Target: tRNA pseudouridine synthase A from Chloroflexota, possibly one domain of it: MRNIALLLAYDGTDFIGSQLQNQGRSIQGALEAAWEELTQERRRFTLAGRTDAGVHAHGQVANVRGMTRHPLTTVVRGMNALLPADVRILAAREVDAEFHARYSATRREYRYLLDVEPVALPTLRQLTLHVEGRLDVAAMTVALPLLEGTHDFAAFTVQSPQQKSTVRTIYVAHVSEVELFGRRLIAIDLAANAFLQHMVRVIVGTMLQVGRGRMTAVQLQHVLEGRERKAAGRTAPAHGLTLTAVRYPSTLLCWDDV

Starting nanobody, numbered sequentially along the chain: EVQLQASGGGLVQAGGSLRLSCAASRSNFRYYDAGWYRQAPGKQRELVASIDLILIKTYPDSVKGRFAISRDNAENTVYLQMNSLKPEDTAVYYCNTDLPGGRDFWGQGTQVTVSS

Every structure and every effect described here is computed by a prediction model, not measured, and may not reflect real binding.

## Arg26 to Ile, Tyr32 to Trp

The starting design is the first incumbent. Both changes fall in the binder's CDR1. Arg26 makes only slight contact with the target's Asp256 and Asp257, and Tyr32 lightly meets the target's Trp255 and Asp256.

With Arg26 to Ile and Tyr32 to Trp, the binder is predicted to bind the target more tightly, and this mutant becomes the incumbent. Ile26 now rests against Asp257, and Trp32 lies against Trp255. Elsewhere, the binder's Leu99 loses its contact with the target's Leu7, and its Arg103 loses Cys254. The larger aromatic surface of Trp32 probably suits Trp255, though the two changes are not separated.

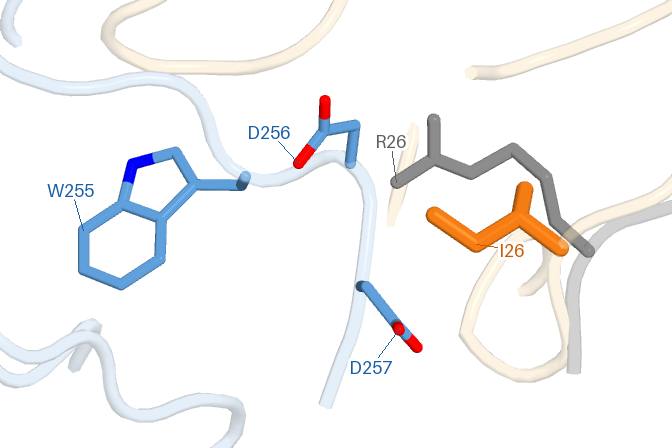
Close-up of Arg26 to Ile, with the old side chain in gray, the new one in orange and the target's Trp255, Asp256 and Asp257 in blue. Throughout, dashed lines are the polar contacts of just the one model drawn; the discussion ignores those that don't recur across predictions.

## Leu55 to Gly

Leu55 sits in the binder's CDR2, where it lightly touches the target's Glu179, Leu180 and Phe181.

Leu55 to Gly likely disfavors complex formation, by a plain margin in the prediction, so the incumbent stands. Gly55 keeps faint contact with Glu179 and Leu180 but no longer reaches Phe181. The likely reason is simple: glycine has no side chain to offer the hydrophobic surface of Leu180 and Phe181.

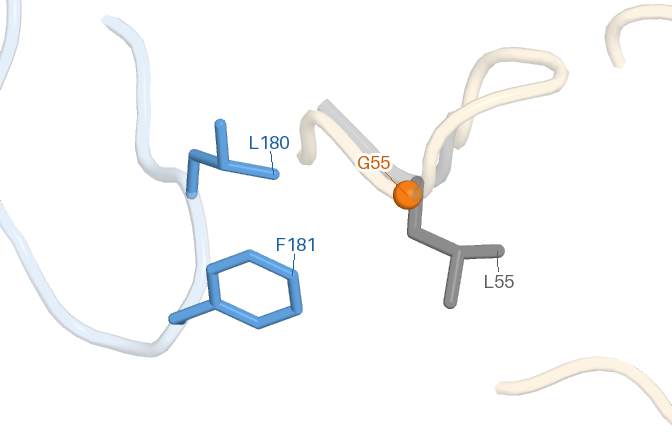
Close-up of Leu55 to Gly, with the target's Leu180 and Phe181.

## Leu55 to Pro

The same CDR2 position changes again, from the same incumbent. Leu55 still has its light contacts with the target's Glu179, Leu180 and Phe181.

With Leu55 to Pro in place, predicted binding falls sharply, and the incumbent is kept. The model finds no bound arrangement it can trust, so there are no new contacts to read. Proline is nonpolar, so loss of hydrophobic character is a poor explanation; its ring restricts the backbone, which may be what this loop cannot accept.

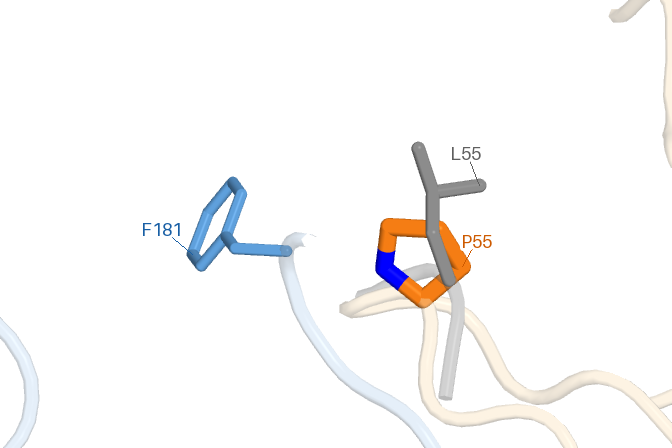
Close-up of Leu55 to Pro, with the target's Phe181.

## Leu99 to Met

Leu99 is in the binder's CDR3. In the current incumbent it lies against the target's Asp256.

Under Leu99 to Met, predicted affinity for the target goes up, and the mutant becomes the new incumbent. Met99 holds the same contact with Asp256, while the backbone hydrogen bond between the binder's Gly101 and the target's Val246 disappears. Nothing in these contacts accounts for the gain: one is unchanged and another is lost. The reason stays open.

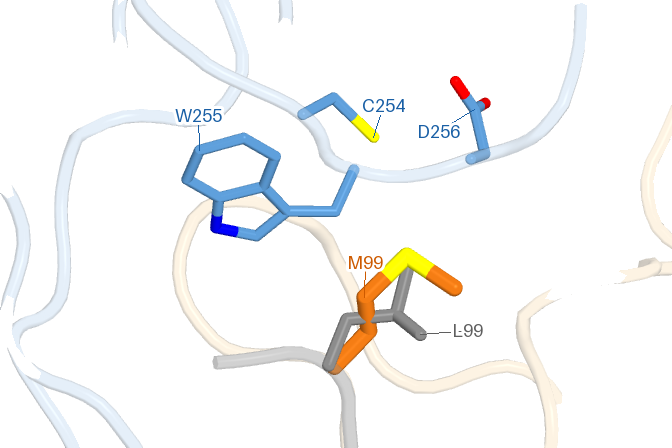
Close-up of Leu99 to Met, with the target's Cys254, Trp255 and Asp256.

## Ser27 to Val, Tyr31 to Phe, Leu53 to Gly, Tyr59 to Trp

Four changes arrive together. In the binder's CDR1, Ser27 grazes the target's Asp257 and Tyr31 lies against the target's Leu90. In CDR2, Leu53 covers the target's His58 and Tyr59 grazes the target's Glu179.

With these four changes, the binder appears to bind the target much less tightly in the prediction, and the incumbent stays. No dependable bound pose emerges, so all four contacts are in doubt. Leu53 to Gly removes a whole side chain from beside His58 and may contribute, but the mutant cannot show which change does the harm.

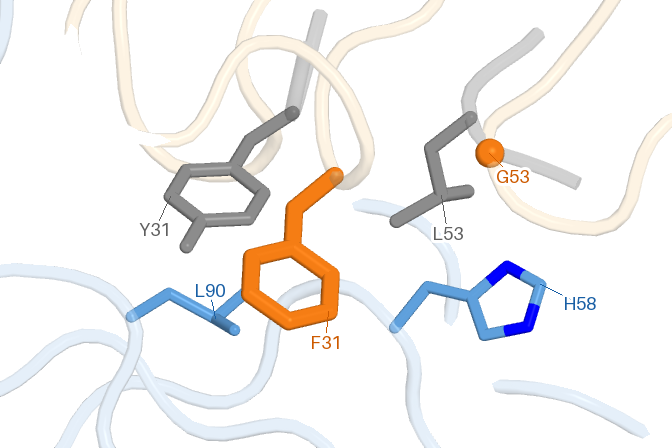
Close-up of Tyr31 to Phe and Leu53 to Gly, with the target's His58 and Leu90.

## Leu55 to Phe, Asp98 to Arg, Met99 to Leu, Arg103 to Lys

Leu55, in CDR2, now lies against the target's Phe181. The other three are in CDR3: Asp98 forms a salt bridge with the target's Arg247, Met99 rests on the target's Asp256, and Arg103 has no steady contact.

This set of changes likely favors complex formation, by a plain margin in the prediction, and the mutant becomes the incumbent. The binder shifts on the target. Phe55 stays against Phe181, Leu99 now meets Leu7 and Trp255, and Lys103 reaches Cys254 and Asp256. The binder's Ile54, Pro100 and Phe105 gain contact with the target's Leu127, His58 and Asp256, respectively.

There are costs. Arg98 sits near Arg247, two positive charges together. The binder's Val2 loses Asp256, Trp32 loses Leu7, and Asn28 gives up a hydrogen bond to the backbone of Trp255. The added nonpolar contacts may outweigh these losses, but no single change can take the credit.

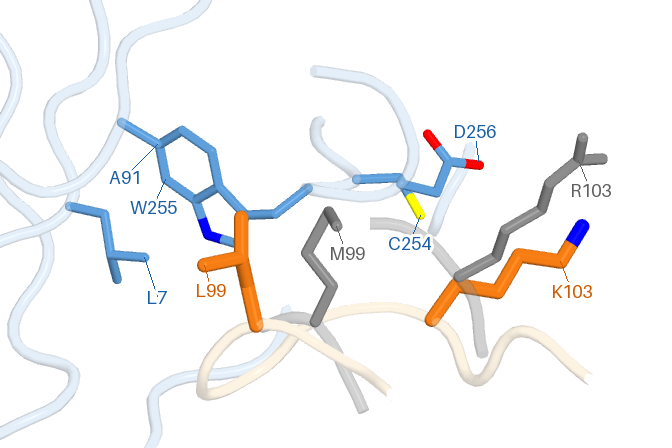
Close-up of Met99 to Leu and Arg103 to Lys, the old binder laid onto the new pose, with the target's Leu7, Ala91, Cys254, Trp255 and Asp256.

## Gly101 to Met

Gly101, in the binder's CDR3, has slight contact with the target's Ala245, Val246, Arg247 and Trp255.

With Gly101 to Met in place, predicted binding falls steeply, and the incumbent remains. The model no longer gives a reliable pose, so Met101 has no contacts worth reporting. Size is the likely problem: glycine lies close to four target residues, and a long side chain may not fit among them.

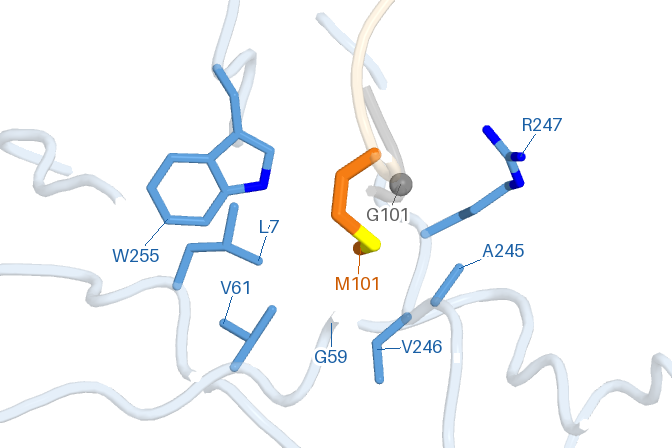
Close-up of Gly101 to Met, with the target's Leu7, Gly59, Val61, Ala245, Val246, Arg247 and Trp255.

## Phe105 to Arg

Phe105, near the end of the binder's CDR3, lies against the target's Asp256.

Under Phe105 to Arg, predicted affinity for the target goes down, plainly but not drastically, and the incumbent is retained. Arg105 does form a salt bridge with Asp256, as opposite charges should. Yet the binder's Pro100 loses the target's His58, and its Lys103 loses Cys254. The new ionic contact probably does not repay those losses.

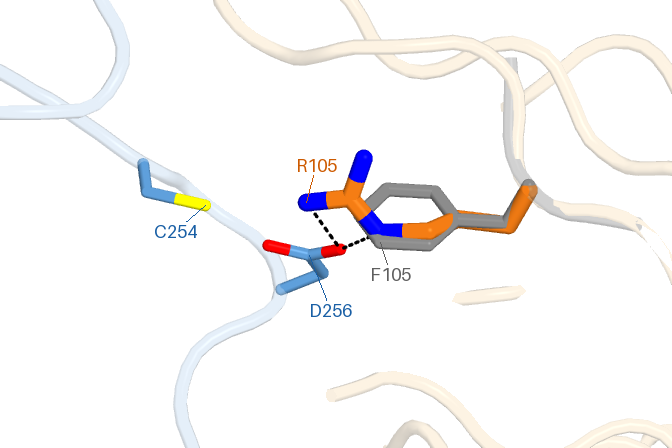
Close-up of Phe105 to Arg, the old binder laid onto the new pose, with the target's Cys254 and Asp256.

## Ile26 to Leu, Tyr31 to Asp, Ile56 to Thr, Phe105 to Trp

In the binder's CDR1, Ile26 has no steady contact in the current pose, and Tyr31 lies against the target's Leu90. In CDR2, Ile56 is set among the target's Leu113, Val178 and Leu180. In CDR3, Phe105 covers the target's Asp256.

With these four changes, the binder is predicted to bind the target far less tightly, and the incumbent stands. Leu26 still touches nothing steadily, Asp31 keeps Leu90, and Trp105 keeps Asp256. Thr56 retains only Val178, and the binder's Phe55 loses Phe181. Threonine is smaller and more polar than isoleucine, a plausible weakness in this greasy patch, though the other changes may share the blame.

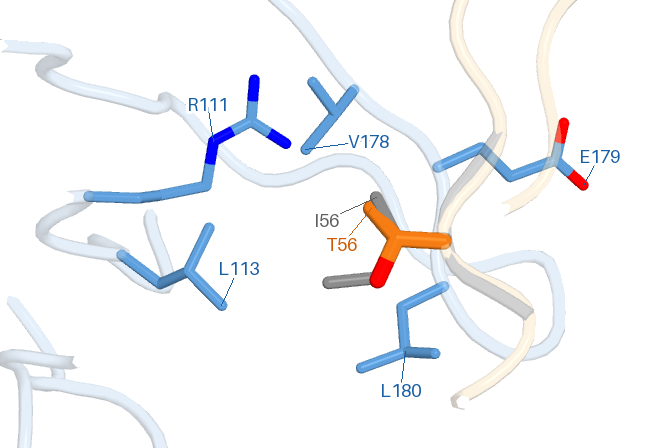
Close-up of Ile56 to Thr, with the target's Arg111, Leu113, Val178, Glu179 and Leu180.

## Gly101 to Thr

Gly101 is changed again, this time to a smaller residue than methionine. The glycine still has its light contacts with the target's Ala245, Val246, Arg247 and Trp255.

Gly101 to Thr likely disfavors complex formation, and strongly so in the prediction; the incumbent is unchanged. Thr101 settles against Trp255, but the binder's Ile54 loses the target's Leu127 and its Pro100 loses His58. Even a modest side chain here may disturb how the neighboring contacts sit together.

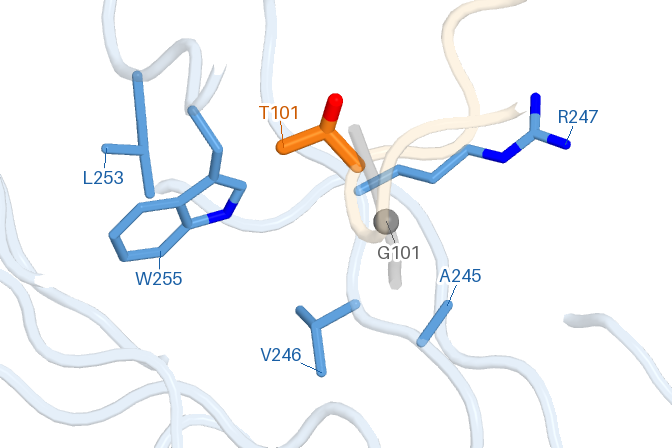
Close-up of Gly101 to Thr, with the target's Ala245, Val246, Arg247, Leu253 and Trp255.

## Tyr59 to Lys

Tyr59, in the binder's CDR2, makes only slight contact with the target's Glu179.

With Tyr59 to Lys in place, predicted binding drops heavily, and the incumbent is kept. No trustworthy pose is found. Charge alone would suggest the opposite, since lysine is positive and Glu179 negative. The contacts do not explain the result.

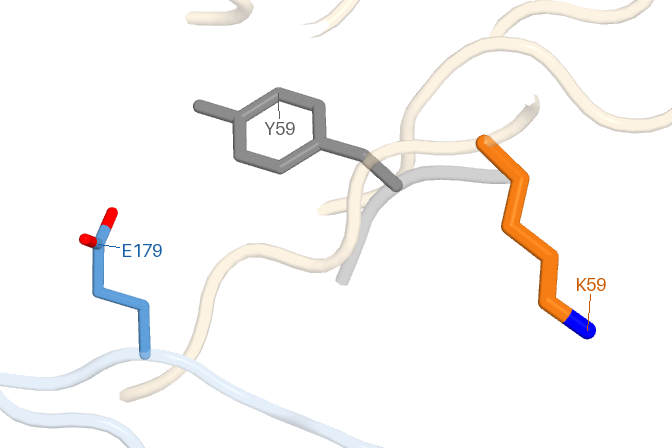
Close-up of Tyr59 to Lys, with the target's Glu179.

## Asn28 to Ile, Ile56 to Glu, Lys57 to Asn, Gly102 to Val

Asn28, in the binder's CDR1, has no steady contact. In CDR2, Ile56 lies among the target's Leu113, Val178 and Leu180, and Lys57 shares a backbone-to-backbone hydrogen bond with the target's Glu179. In CDR3, the backbone of Gly102 hydrogen-bonds to the target's Arg247.

Under these four changes, predicted affinity for the target goes down by a large margin, and the incumbent stays. The mutant has no convincing bound pose. Glu56 would bring a negative charge to a nonpolar patch, a likely penalty, but the changes are not tested apart.

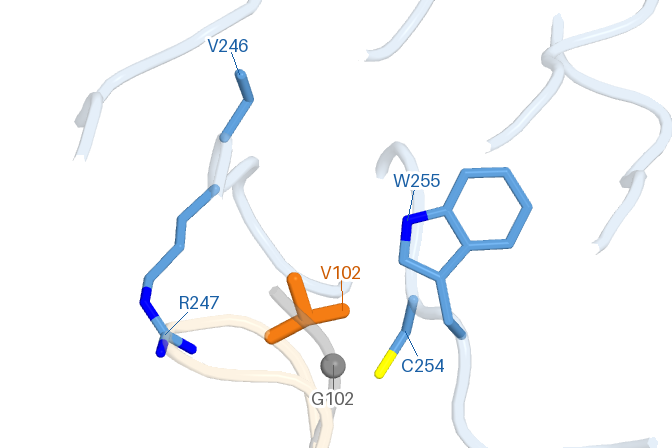
Close-up of Gly102 to Val, the mutant laid onto the earlier design's pose, with the target's Val246, Arg247, Cys254 and Trp255.

## Tyr31 to Asn, Pro100 to Phe, Gly102 to Ser, Lys103 to Leu

Tyr31, in the binder's CDR1, rests on the target's Leu90. In CDR3, Pro100 meets the target's His58, the backbone of Gly102 hydrogen-bonds to Arg247, and Lys103 lies along Cys254 and Asp256.

With these four changes, the binder appears, in the prediction, to bind the target much less tightly, and the incumbent holds. Again no pose can be relied on. Leu103 gives up a positive charge near the negative Asp256, which may hurt, but the result belongs to the group.

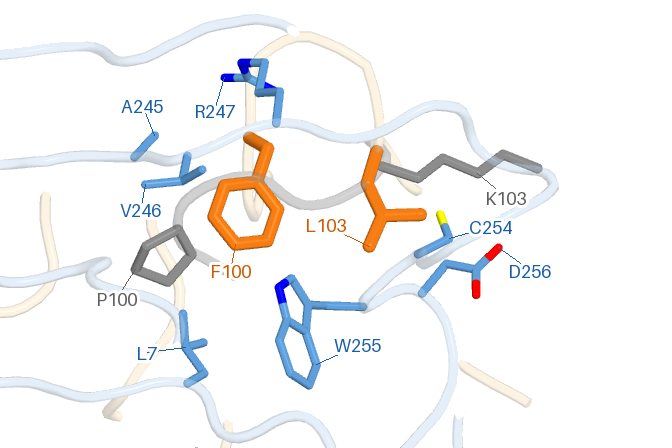
Close-up of Pro100 to Phe and Lys103 to Leu, the mutant laid onto the earlier design's pose, with the target's Leu7, Ala245, Val246, Arg247, Cys254, Trp255 and Asp256.

## Leu99 to Trp

Leu99, in the binder's CDR3, now sits against the target's Leu7 and Trp255.

Leu99 to Trp likely disfavors complex formation, with a large predicted loss, and the incumbent remains. Trp99 keeps both contacts and adds the target's Ala91. At the same time, the binder's Pro100 loses His58 and its Lys103 loses Cys254. The bulkier ring system probably gains its own contact at its neighbors' expense.

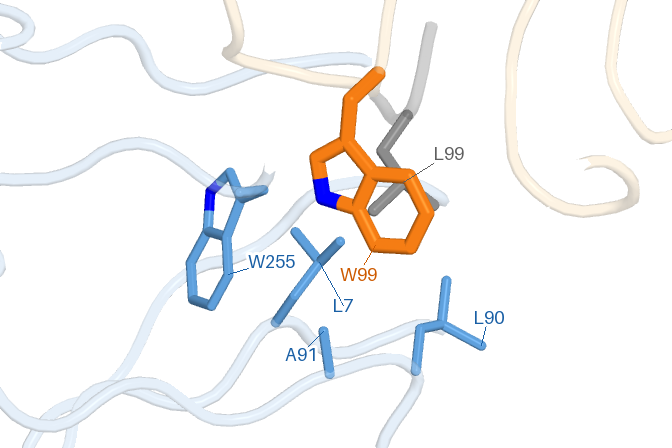
Close-up of Leu99 to Trp, with the target's Leu7, Leu90, Ala91 and Trp255.

## Gly102 to Leu

Gly102, in CDR3, is changed alone. Its backbone hydrogen-bonds to the target's Arg247.

With Gly102 to Leu in place, predicted binding falls far, and the incumbent is not replaced. The model offers no reliable pose, so the fate of the hydrogen bond is unknown. Leucine's added bulk is the likeliest difficulty.

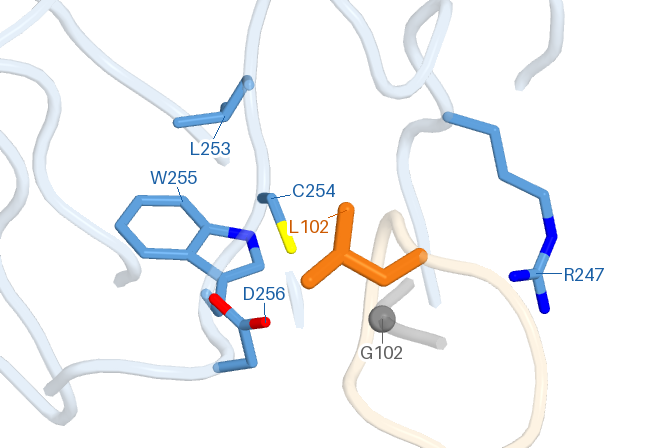
Close-up of Gly102 to Leu, with the target's Arg247, Leu253, Cys254, Trp255 and Asp256.

## The final design

The overall best is the mutant that brought in Phe55, Arg98, Leu99 and Lys103 on top of Ile26 and Trp32. Its predicted binding is far stronger than the starting design's. Position 99 is back to its original leucine.

Final nanobody: EVQLQASGGGLVQAGGSLRLSCAASISNFRYWDAGWYRQAPGKQRELVASIDLIFIKTYPDSVKGRFAISRDNAENTVYLQMNSLKPEDTAVYYCNTRLPGGKDFWGQGTQVTVSS

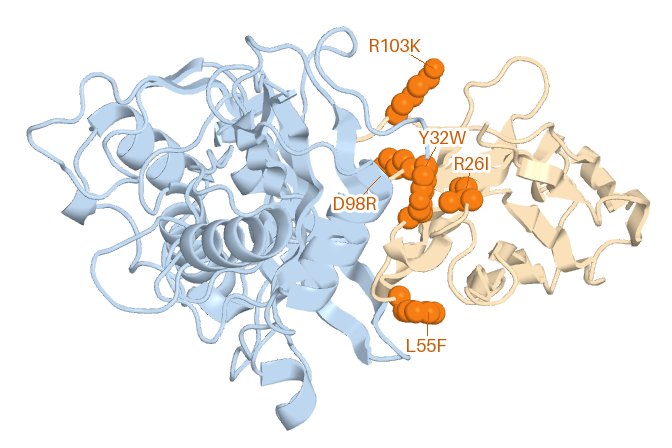
The whole final complex, with the target in pale blue, the binder in pale orange and the side chains that differ from the start as orange spheres.

## What this target wants from a binder

The predictions favor a nonpolar CDR2 against the target's mixed strand and loop surface. Position 55 wants a hydrophobic side chain: Phe sits in the best design, while Gly and Pro both lose ground when tested alone. Ile56 suits Leu113, Val178 and Leu180; Thr and Glu appear only in failing groups, so the case against them is suggestive. Leu53 on His58 and Ile54 on His58 and Leu127 extend this surface. Tyr59 is best kept, although its slight contact does not show why.

In CDR3, the predictions favor glycine at 101 and 102. Every substitution tried there comes out far worse, with Met101, Thr101 and Leu102 tested alone. Position 99 wants a mid-sized nonpolar residue: Leu serves in the final pose, Met helped in an earlier one, and Trp is too costly. Phe105 is preferred over Arg, even though Arg gains a salt bridge with Asp256. Lys103 also reaches Asp256, and its positive charge fits there.

Tyr31 on Leu90 is worth keeping, but its replacements were never isolated. Backbone pairing of Lys57 with Glu179 and the salt bridge from Lys64 to Glu177 support the edge of the interface. Arg98 near the target's Arg247 remains a doubtful spot, carried along in a successful group rather than shown to help.

Above all, the predictions advise against adding bulk to the CDR3 glycines, putting polar or charged groups in the CDR2 patch, or buying one new contact at the price of its neighbors.